The site on this target is a mostly greasy surface of leucines, prolines and aromatic rings, with charged groups scattered around its edges. A binder has to cover the greasy part with side chains of matching size and still give the charged groups suitable partners. A side chain that is too small leaves gaps, one that is too large may not fit, and a charge buried against oil pays a penalty for losing water.

The target is a YgjP-like metallopeptidase domain-containing protein from Pseudomonadota. Everything below, structures and outcomes alike, was computed; no binder was made or tested, so all binding effects are predictions.

Target sequence: MPHRIKGDSTRLRGVVAKRDGVVIVPGGAEHLPRRLADFLKAEARREIGQRAAAKSAELGRPIAAVTLRDTRTRWGSCNAKGRIAFSWRLILAPEFVLDYVVAHEVAHLAELNHGPRFWKLCAGLTNSDIKTARAWLKRHGGELHAYG

Starting binder, 73 residues: MKEKSQELLAELVELLENHPGNHEKILEVAHKLYKSLKAEGDESPSSKLLMMRVKKVVKKYAIKLGIPYEGMF

Backbone model:
């Protein structure tokens, strides 16, 4: 069994631990924002995946793949083969905005063009007010994409 | 980032990674962290992004606990 001479602080890797009245701050604080970001990215993957699968099932059209990307220009995309991508930054938006974007991309599984059939499908796939969600994205989208 | 905010962020990350069911403590620490970062007044893009992420945690756990969050910011 290997013995460690200087172990406790480095083994915690950016986690503050209270030990016998001493606060341990291993590895410095510069890694902590990334760990919070990683937590939120994992949450985004689960939440977006669940919503996309539920809406895909409701629509009756399969999703070929869902991916999350670190894009600064688009919230989501869907190609003709049914591969859907979302920005992980979408988790920073309100729930009703996130739900709208997922519904939007899932509706593209059935309608590629933004015609009346597309908007009817999209409205059926989300309880969000589409006008309000789109206004929020227009107002705040640039700020979210500029970060990071 | 000041030492108080560093300690709060470390505590928040520990809670989220290892004690995710402790919703009340997560909300408490996230809210304290938000206020500490706001008081520092750092307008850099990295600080603003961190504050937005912490704000998301506050909103999420306030909702889980049935607590109004609009007055927390």
């Amino acid at each position: 069994m290997p013995h460690r001479i200087k172990g406790d602080s480095t083994r915690l890797r950016g986690v503050v631990a209270k030990r016998d009245g001493v606060v341990i701050v291993p590895g410095g604080a510069e890694h902590l924002p990334r760990r919070l970001a990683d937590f939120l990215k994992a949450e985004a993957r689960r939440e977006i995946g669940q919503r996309a699968a539920a809406k895909s099932a409701e629509l009756g059209r399969p999703i070929a793949a869902v991916t999350l990307r670190d894009t600064r220009t688009r919230w989501g995309s869907c190609n003709a083969k049914g591969r859907i991508a979302f920005s992980w930054r979408l988790i920073l938006a309100p729930e009703f905005v996130l739900d709208y974007v997922v519904a939007h991309e899932v509706a593209h599984l059935a309608e590629l063009n933004h015609g009346p059939r597309f908007w009817k499908l999209c409205a059926g796939l989300t309880n969000s007010d589409i006008k309000t969600a789109r206004a929020w994205l227009k107002r705040h989208g640039g700020e979210l994409h500029a970060y990071g | 980032m000041k030492e108080k905010s560093q300690e709060l962020l470390a505590e928040l990350v520990e809670l989220l990674e290892n004690h995710p069911g402790n919703h009340e403590k997560i909300l408490e620490v996230a809210h304290k962290l938000y206020k500490s970062l706001k008081a520092e007044g750092d307008e850099s893009p990295s600080s603003k992004l961190l504050m937005m992420r912490v704000k998301k945690v506050v909103k999420k756990y306030a909702i889980k606990l049935g607590i109004p969050y609009e007055g927390m910011f």

The starting binder met the target with two helices. From helix 1, Leu9, Ala10 and Val13 lay along the target's Leu32, Leu16 met Phe39, and Glu17 paired with Arg35. From helix 3, Lys48, Leu49 and Met52 gathered around Tyr147, Arg53 lay over Leu36, Ala37, Leu40 and Trp88, and Lys56 held the backbone of Ile91. This design was the first incumbent.

### Trial 1: Leu9Ala/Lys48Val/Leu49Ile

In the binder's helix 1, Leu9 covered the target's Leu32 and Pro33. In helix 3, Lys48 and Leu49 both touched Tyr147. In silico, the Leu9Ala/Lys48Val/Leu49Ile variant's affinity declined greatly relative to the incumbent, which stayed in place. The model gave no trustworthy placement, so new contacts could not be read. Alanine's smaller greasy surface at position 9 may have contributed, but the three changes were not separated.

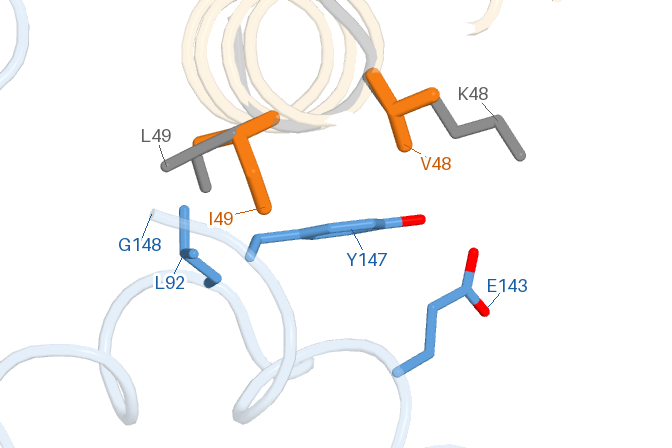
Binder changes Lys48Val and Leu49Ile laid onto the earlier pose, near target residues Leu92, Glu143, Tyr147 and Gly148 (old side chains gray, new ones orange, target blue). Throughout, dashed lines are the polar contacts of just the one model drawn; a bond that most other predictions lack is treated as absent in the text.

### Trial 2: Leu16Val/Leu49Trp

Leu16, on helix 1, rested against the target's Phe39, and Leu49 against Tyr147. As long as Leu16Val/Leu49Trp was included, the binder was predicted to underperform the incumbent by a wide margin, so neither change was kept. The pose was too uncertain to show what the new residues touched. Valine offers less surface to Phe39 and tryptophan is much bulkier than leucine; either could have hurt.

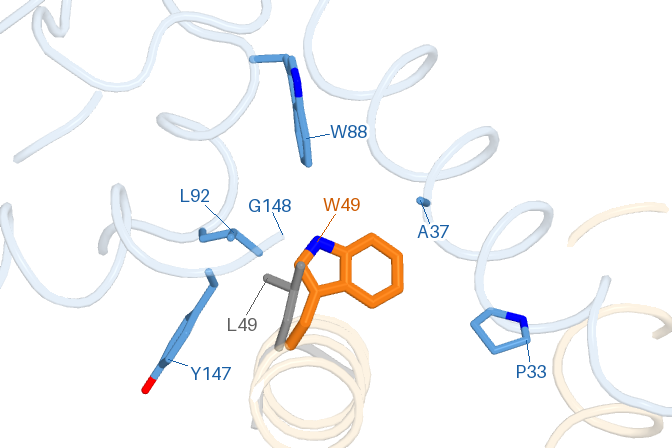
Binder change Leu49Trp laid onto the earlier pose, near target residues Pro33, Ala37, Trp88, Leu92, Tyr147 and Gly148.

### Trial 3: Leu16Phe/Leu49Phe

The same two leucines, facing Phe39 and Tyr147 on the target, were both exchanged for phenylalanine. In the Leu16Phe/Leu49Phe variant, predicted recognition of the target was far poorer, and the incumbent stood. Again the model could not place the binder reliably. Added bulk at one or both positions may have been hard to fit, though the pair does not show which.

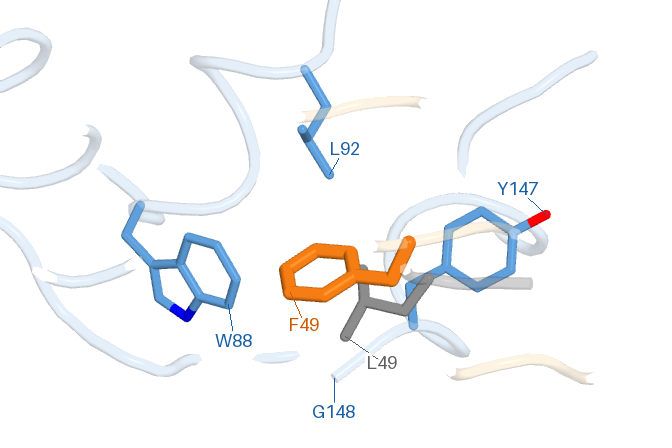
Binder change Leu49Phe, near target residues Trp88, Leu92, Tyr147 and Gly148.

### Trial 4: Glu7Tyr/Ala10Val

Both positions are on helix 1. Glu7 had no lasting contact with the target, while Ala10 sat against Leu32. With Glu7Tyr/Ala10Val in place, binding to the target was predicted to be far weaker than for the incumbent, which was retained. No dependable pose emerged, and the earlier contacts do not explain so large a drop.

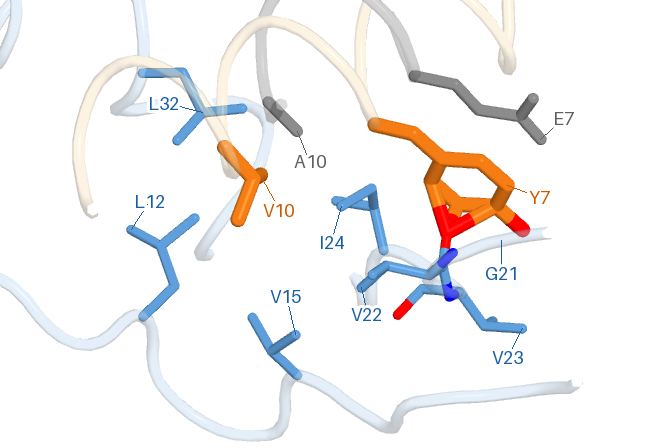
Binder changes Glu7Tyr and Ala10Val, near target residues Leu12, Val15, Gly21, Val22, Val23, Ile24 and Leu32.

### Trial 5: Val57Ile/Lys59Met

On helix 3, Val57 only grazed the target's Leu36 and Leu40, and Lys59 made no steady contact. In silico, the Val57Ile/Lys59Met variant's affinity improved over the incumbent, and both changes were carried forward. Ile57 now lay firmly against Leu36, Phe39 and Leu40; Met59 still touched nothing steadily. Isoleucine's extra greasy surface probably helped, although Met59 was not tested apart from it.

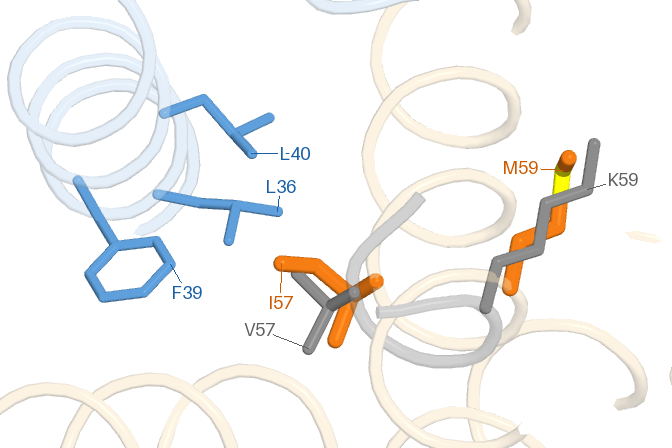
Binder changes Val57Ile and Lys59Met, near target residues Leu36, Phe39 and Leu40.

### Trial 6: Met52Arg/Glu70Pro

Met52, on helix 3, lay against the target's Tyr147; Glu70, in a loop near the binder's end, had no steady partner. As long as Met52Arg/Glu70Pro was included, the binder was expected to fall far short of the incumbent, which was unchanged. Its placement could not be trusted. Putting a charge where a greasy side chain had been is a plausible cause.

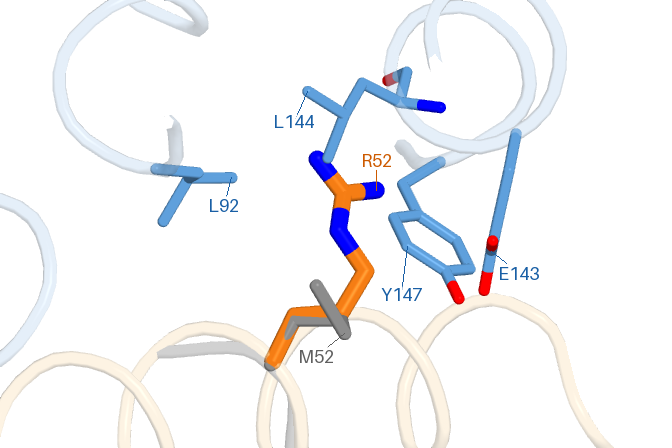
Binder change Met52Arg laid onto the earlier pose, near target residues Leu92, Glu143, Leu144 and Tyr147.

### Trial 7: Glu11Val/Glu14Arg/Pro45Leu

Glu11 and Glu14, on helix 1, touched nothing steadily, and Pro45, on helix 3, made only slight contact with the target's Tyr147. In the Glu11Val/Glu14Arg/Pro45Leu variant, modelled recognition of the target was poorer, and the incumbent remained. Leu45 did settle against Tyr147, but Val11 and Arg14 found no steady contact, and the binder's Arg53 lost Trp88. These contacts do not clearly account for the decline.

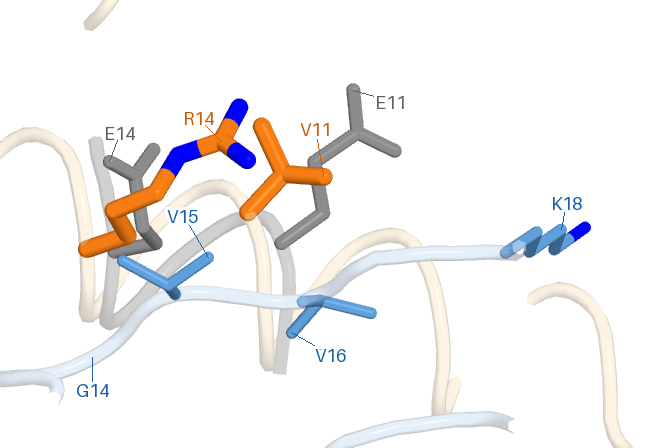
Binder changes Glu11Val and Glu14Arg, near target residues Gly14, Val15, Val16 and Lys18.

### Trial 8: Glu14Leu/Ile57Phe

Glu14 still had no steady contact; Ile57 was covering Leu36, Phe39 and Leu40 on the target. With Glu14Leu/Ile57Phe in place, binding to the target was predicted to be weaker than for the incumbent, so both changes were dropped. The binder shifted. Leu14 reached Ala17, and the binder's Leu12 gained Leu36, but Phe57 kept only Leu36 and Leu40, and Arg53 lost Trp88. With gains and losses mixed, the cause stayed unclear.

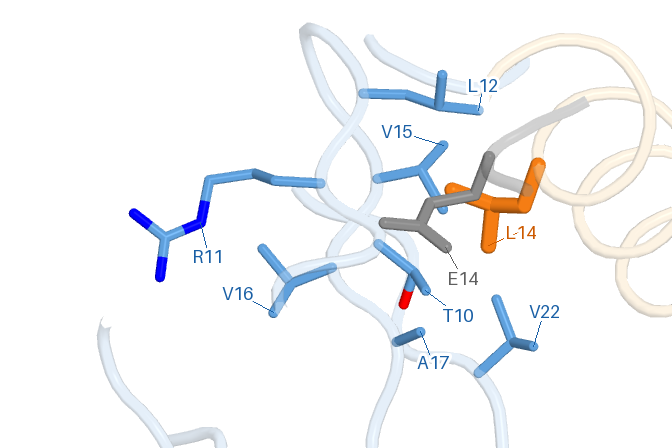
Binder change Glu14Leu, near target residues Thr10, Arg11, Leu12, Val15, Val16, Ala17 and Val22.

### Trial 9: Leu9Tyr/Leu49Gln

Leu9 covered the target's Leu32 and Pro33, and Leu49 met Tyr147. In silico, the Leu9Tyr/Leu49Gln variant's affinity declined relative to the incumbent, which held its place. In a shifted pose, Tyr9 touched Leu32 and Leu36 and its side chain hydrogen-bonded to the backbone of Leu32. Gln49 moved to Pro33. The binder's Met1 and Leu50 gained contacts at Leu32, and Leu50 also at Pro33, while Val13 lost Leu32, Lys48 lost Tyr147 and Arg53 lost Leu40. Polar glutamine may be a poor substitute for leucine here.

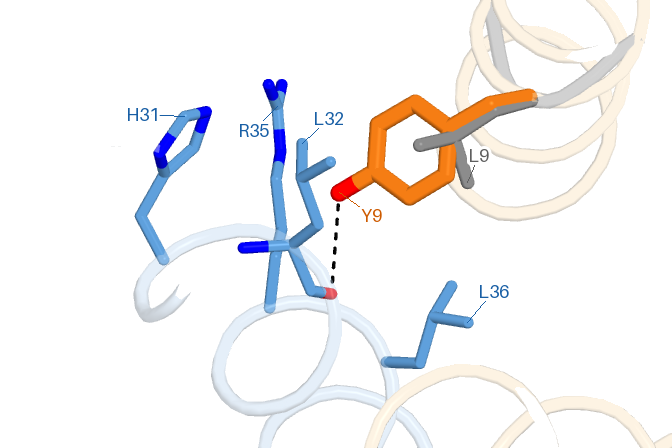
Binder change Leu9Tyr, with the old binder laid onto the new pose, near target residues His31, Leu32, Arg35 and Leu36.

### Trial 10: Glu17Gln/Pro45Leu

Glu17, on helix 1, formed a salt bridge with the target's Arg35, and Pro45 lightly touched Tyr147. As long as Glu17Gln/Pro45Leu was included, the binder was predicted to trail the incumbent badly, and the incumbent was kept. No reliable pose was available. Glutamine has no charge with which to pair Arg35, a likely contributor, though Pro45Leu came with it.

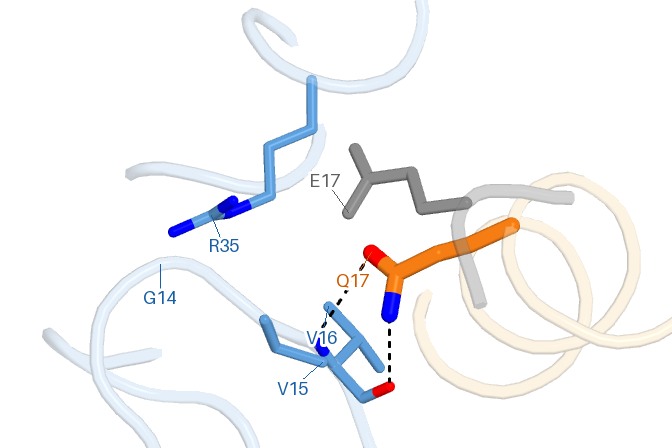
Binder change Glu17Gln, near target residues Gly14, Val15, Val16 and Arg35.

### Trial 11: Leu9Pro/Arg53Lys

Leu9 lay on the target's Leu32 and Pro33; Arg53 spanned Ala37, Leu40 and Trp88. In the Leu9Pro/Arg53Lys variant, computed recognition of the target was far poorer, leaving the incumbent as it was. The model lost confidence in where the binder sat. Proline tends to disrupt helices, which makes it a suspect, but the lysine change was not tested alone.

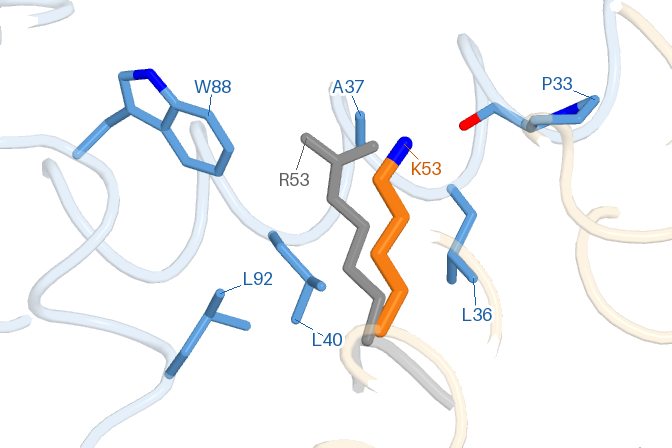
Binder change Arg53Lys laid onto the earlier pose, near target residues Pro33, Leu36, Ala37, Leu40, Trp88 and Leu92.

### Trial 12: Val13Ala/Arg53Leu

Val13, on helix 1, touched the target's Leu32 and Arg35, while Arg53 still covered Ala37, Leu40 and Trp88. With Val13Ala/Arg53Leu in place, binding to the target was predicted to be far weaker than for the incumbent, and neither change was adopted. No firm pose resulted. Alanine's reduced surface at position 13 may have cost contact, but leucine's share is unknown.

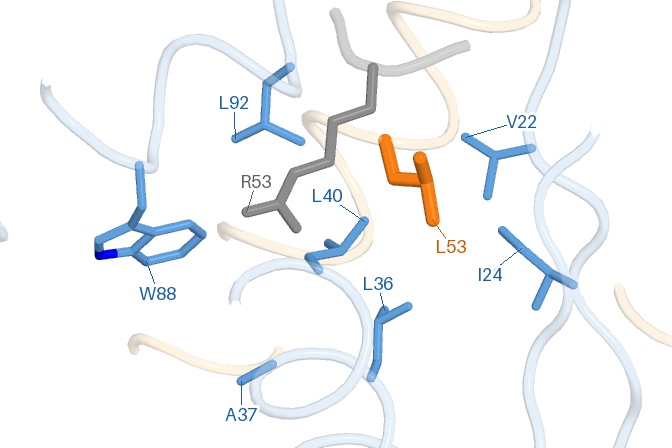
Binder change Arg53Leu, near target residues Val22, Ile24, Leu36, Ala37, Leu40, Trp88 and Leu92.

### Trial 13: Glu7Asp/Leu9Arg

Glu7 had no steady contact, and Leu9 lay on the target's Leu32 and Pro33. In silico, the Glu7Asp/Leu9Arg variant's affinity dropped far below the incumbent's, and the incumbent carried on. The pose was unreliable. Glu7Asp preserved the charge, whereas Leu9Arg set a new one against a greasy patch, so the arginine is the likelier culprit.

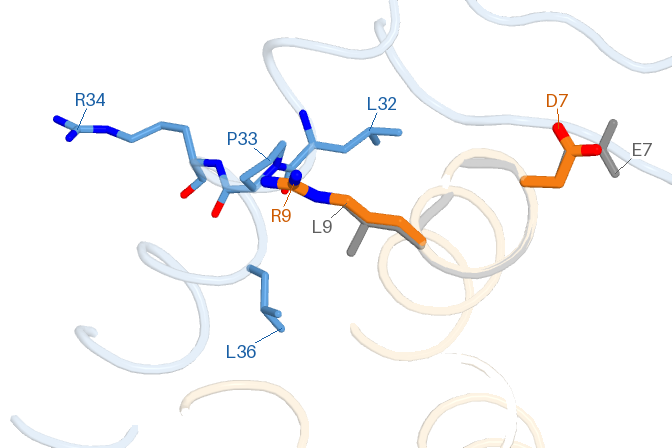
Binder changes Glu7Asp and Leu9Arg laid onto the earlier pose, near target residues Leu32, Pro33, Arg34 and Leu36.

### Trial 14: Leu9Ala/Val13Gln/Ile57Leu

Leu9 met Leu32 and Pro33 on the target, Val13 met Leu32 and Arg35, and Ile57 met Leu36, Phe39 and Leu40. As long as Leu9Ala/Val13Gln/Ile57Leu was included, the binder was expected to underperform the incumbent severely, so the incumbent stayed. It had no dependable placement. Less greasy surface at position 9 and a polar group at 13 may both have weakened helix 1's grip.

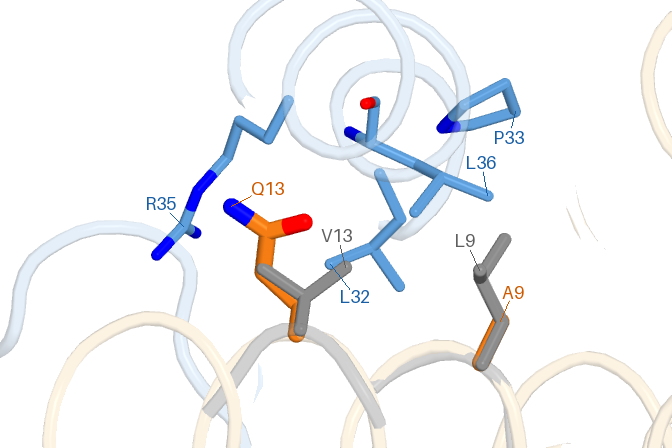
Binder changes Leu9Ala and Val13Gln laid onto the earlier pose, near target residues Leu32, Pro33, Arg35 and Leu36.

### Trial 15: Val13Ile/Arg53Met

Val13 touched the target's Leu32 and Arg35, and Arg53 touched Ala37, Leu40 and Trp88. In the Val13Ile/Arg53Met variant, predicted recognition of the target was far better, and both changes joined the incumbent. Ile13 kept its neighbors. Met53 met Leu36, Ala37 and Leu40, giving up Trp88. Elsewhere on the binder, Leu9 gained Leu36, Leu49 gained Gly148, and Pro45 formed a backbone-to-backbone hydrogen bond with Gly148. Lys56 lost its bond to the backbone of Ala93, and Ile57 lost Leu36 and Leu40. Uncharged methionine probably suits this greasy patch better than arginine, but the credit is shared with Ile13.

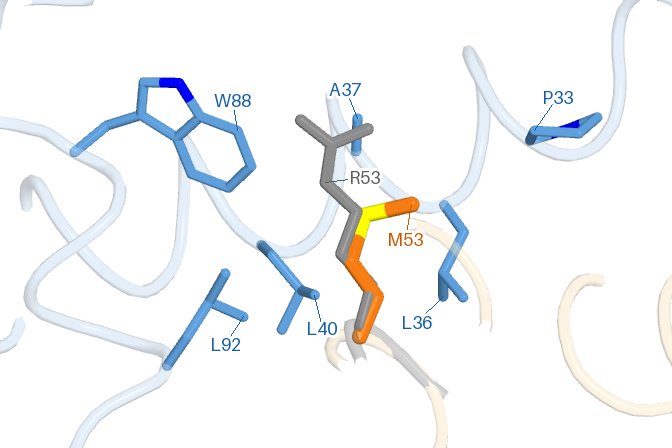
Binder change Arg53Met, near target residues Pro33, Leu36, Ala37, Leu40, Trp88 and Leu92.

### Trial 16: Glu7Ile/Leu49Phe/Lys56Tyr

Glu7 had no steady contact, Leu49 touched Tyr147 and Gly148, and Lys56 lay against Ile91 and Leu92 while its side chain hydrogen-bonded to the backbone of Ile91. With Glu7Ile/Leu49Phe/Lys56Tyr in place, binding to the target was predicted to be stronger than for the incumbent, and all three changes were kept. In a shifted pose, Ile7 met Ile24, and Phe49 reached Ala37, Trp88, Tyr147 and Gly148. Tyr56 touched Leu92, Trp136, His140, Glu143 and Leu144, with hydrogen bonds to His140 and Glu143. Elsewhere on the binder, Ile13 gained Leu36, Glu17 gained Phe39 and Met52 gained Glu143; Pro45 lost its bond to Gly148, Ile57 lost Phe39 and Lys60 lost its salt bridge with Glu43. Tyrosine's mix of ring and polar group probably suited its mixed surroundings, though the three changes arrived together.

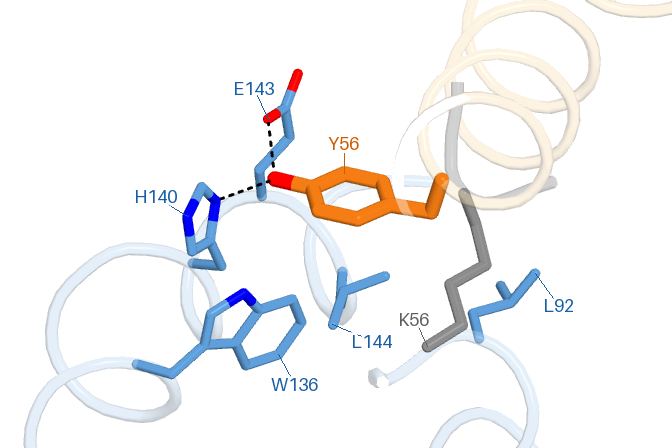
Binder change Lys56Tyr, with the old binder laid onto the new pose, near target residues Leu92, Trp136, His140, Glu143 and Leu144.

### The overall best

The design from trial 16 was the overall best, predicted to bind far more strongly than the starting binder. It carried Glu7Ile, Val13Ile, Leu49Phe, Arg53Met, Lys56Tyr, Val57Ile and Lys59Met.

Final binder: MKEKSQILLAELIELLENHPGNHEKILEVAHKLYKSLKAEGDESPSSKFLMMMVKYIVMKYAIKLGIPYEGMF

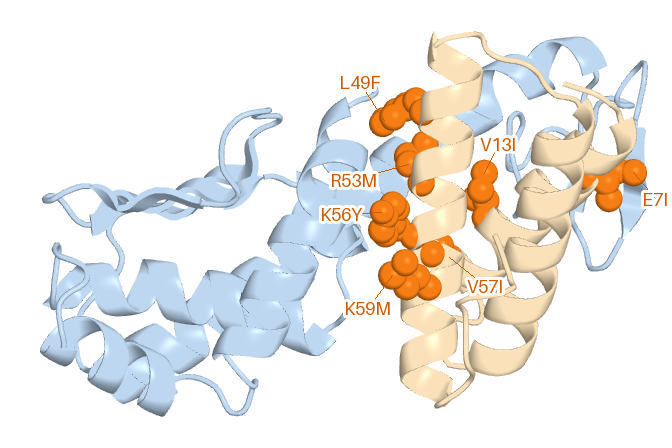
The whole final complex, with the target pale blue, the binder pale orange, and the side chains that differ from the start shown as orange spheres.

### What this target wants from a binder

The predictions favor two helices that press greasy side chains onto the target while keeping a few well-placed polar contacts. On helix 1, position 9 is best left as leucine, over Leu32, Pro33 and Leu36: alanine, tyrosine, proline and arginine all came with declines, though always alongside other changes. Position 13 favors a branched greasy residue, with isoleucine in the best design; alanine and glutamine appeared only in failed combinations. Leu16 is worth keeping against Phe39, and Glu17 against Arg35. Isoleucine at position 7 can reach Ile24.

On helix 3, methionine at 53 and isoleucine at 57 suit the patch around Leu36 and Leu40, and Met52 serves near Leu144 and Tyr147. Position 49 depends on context: phenylalanine accompanied a steep decline in trial 3 but a gain in trial 16. At 56, tyrosine can combine greasy contact with hydrogen bonds to His140 and Glu143.

What the predictions advise against is a new charge at positions 9 or 52, trimmed side chains at 9 or 13, and the loss of Glu17's charge. Because every trial combined changes, each of these lessons is a lead to test singly, not a settled rule.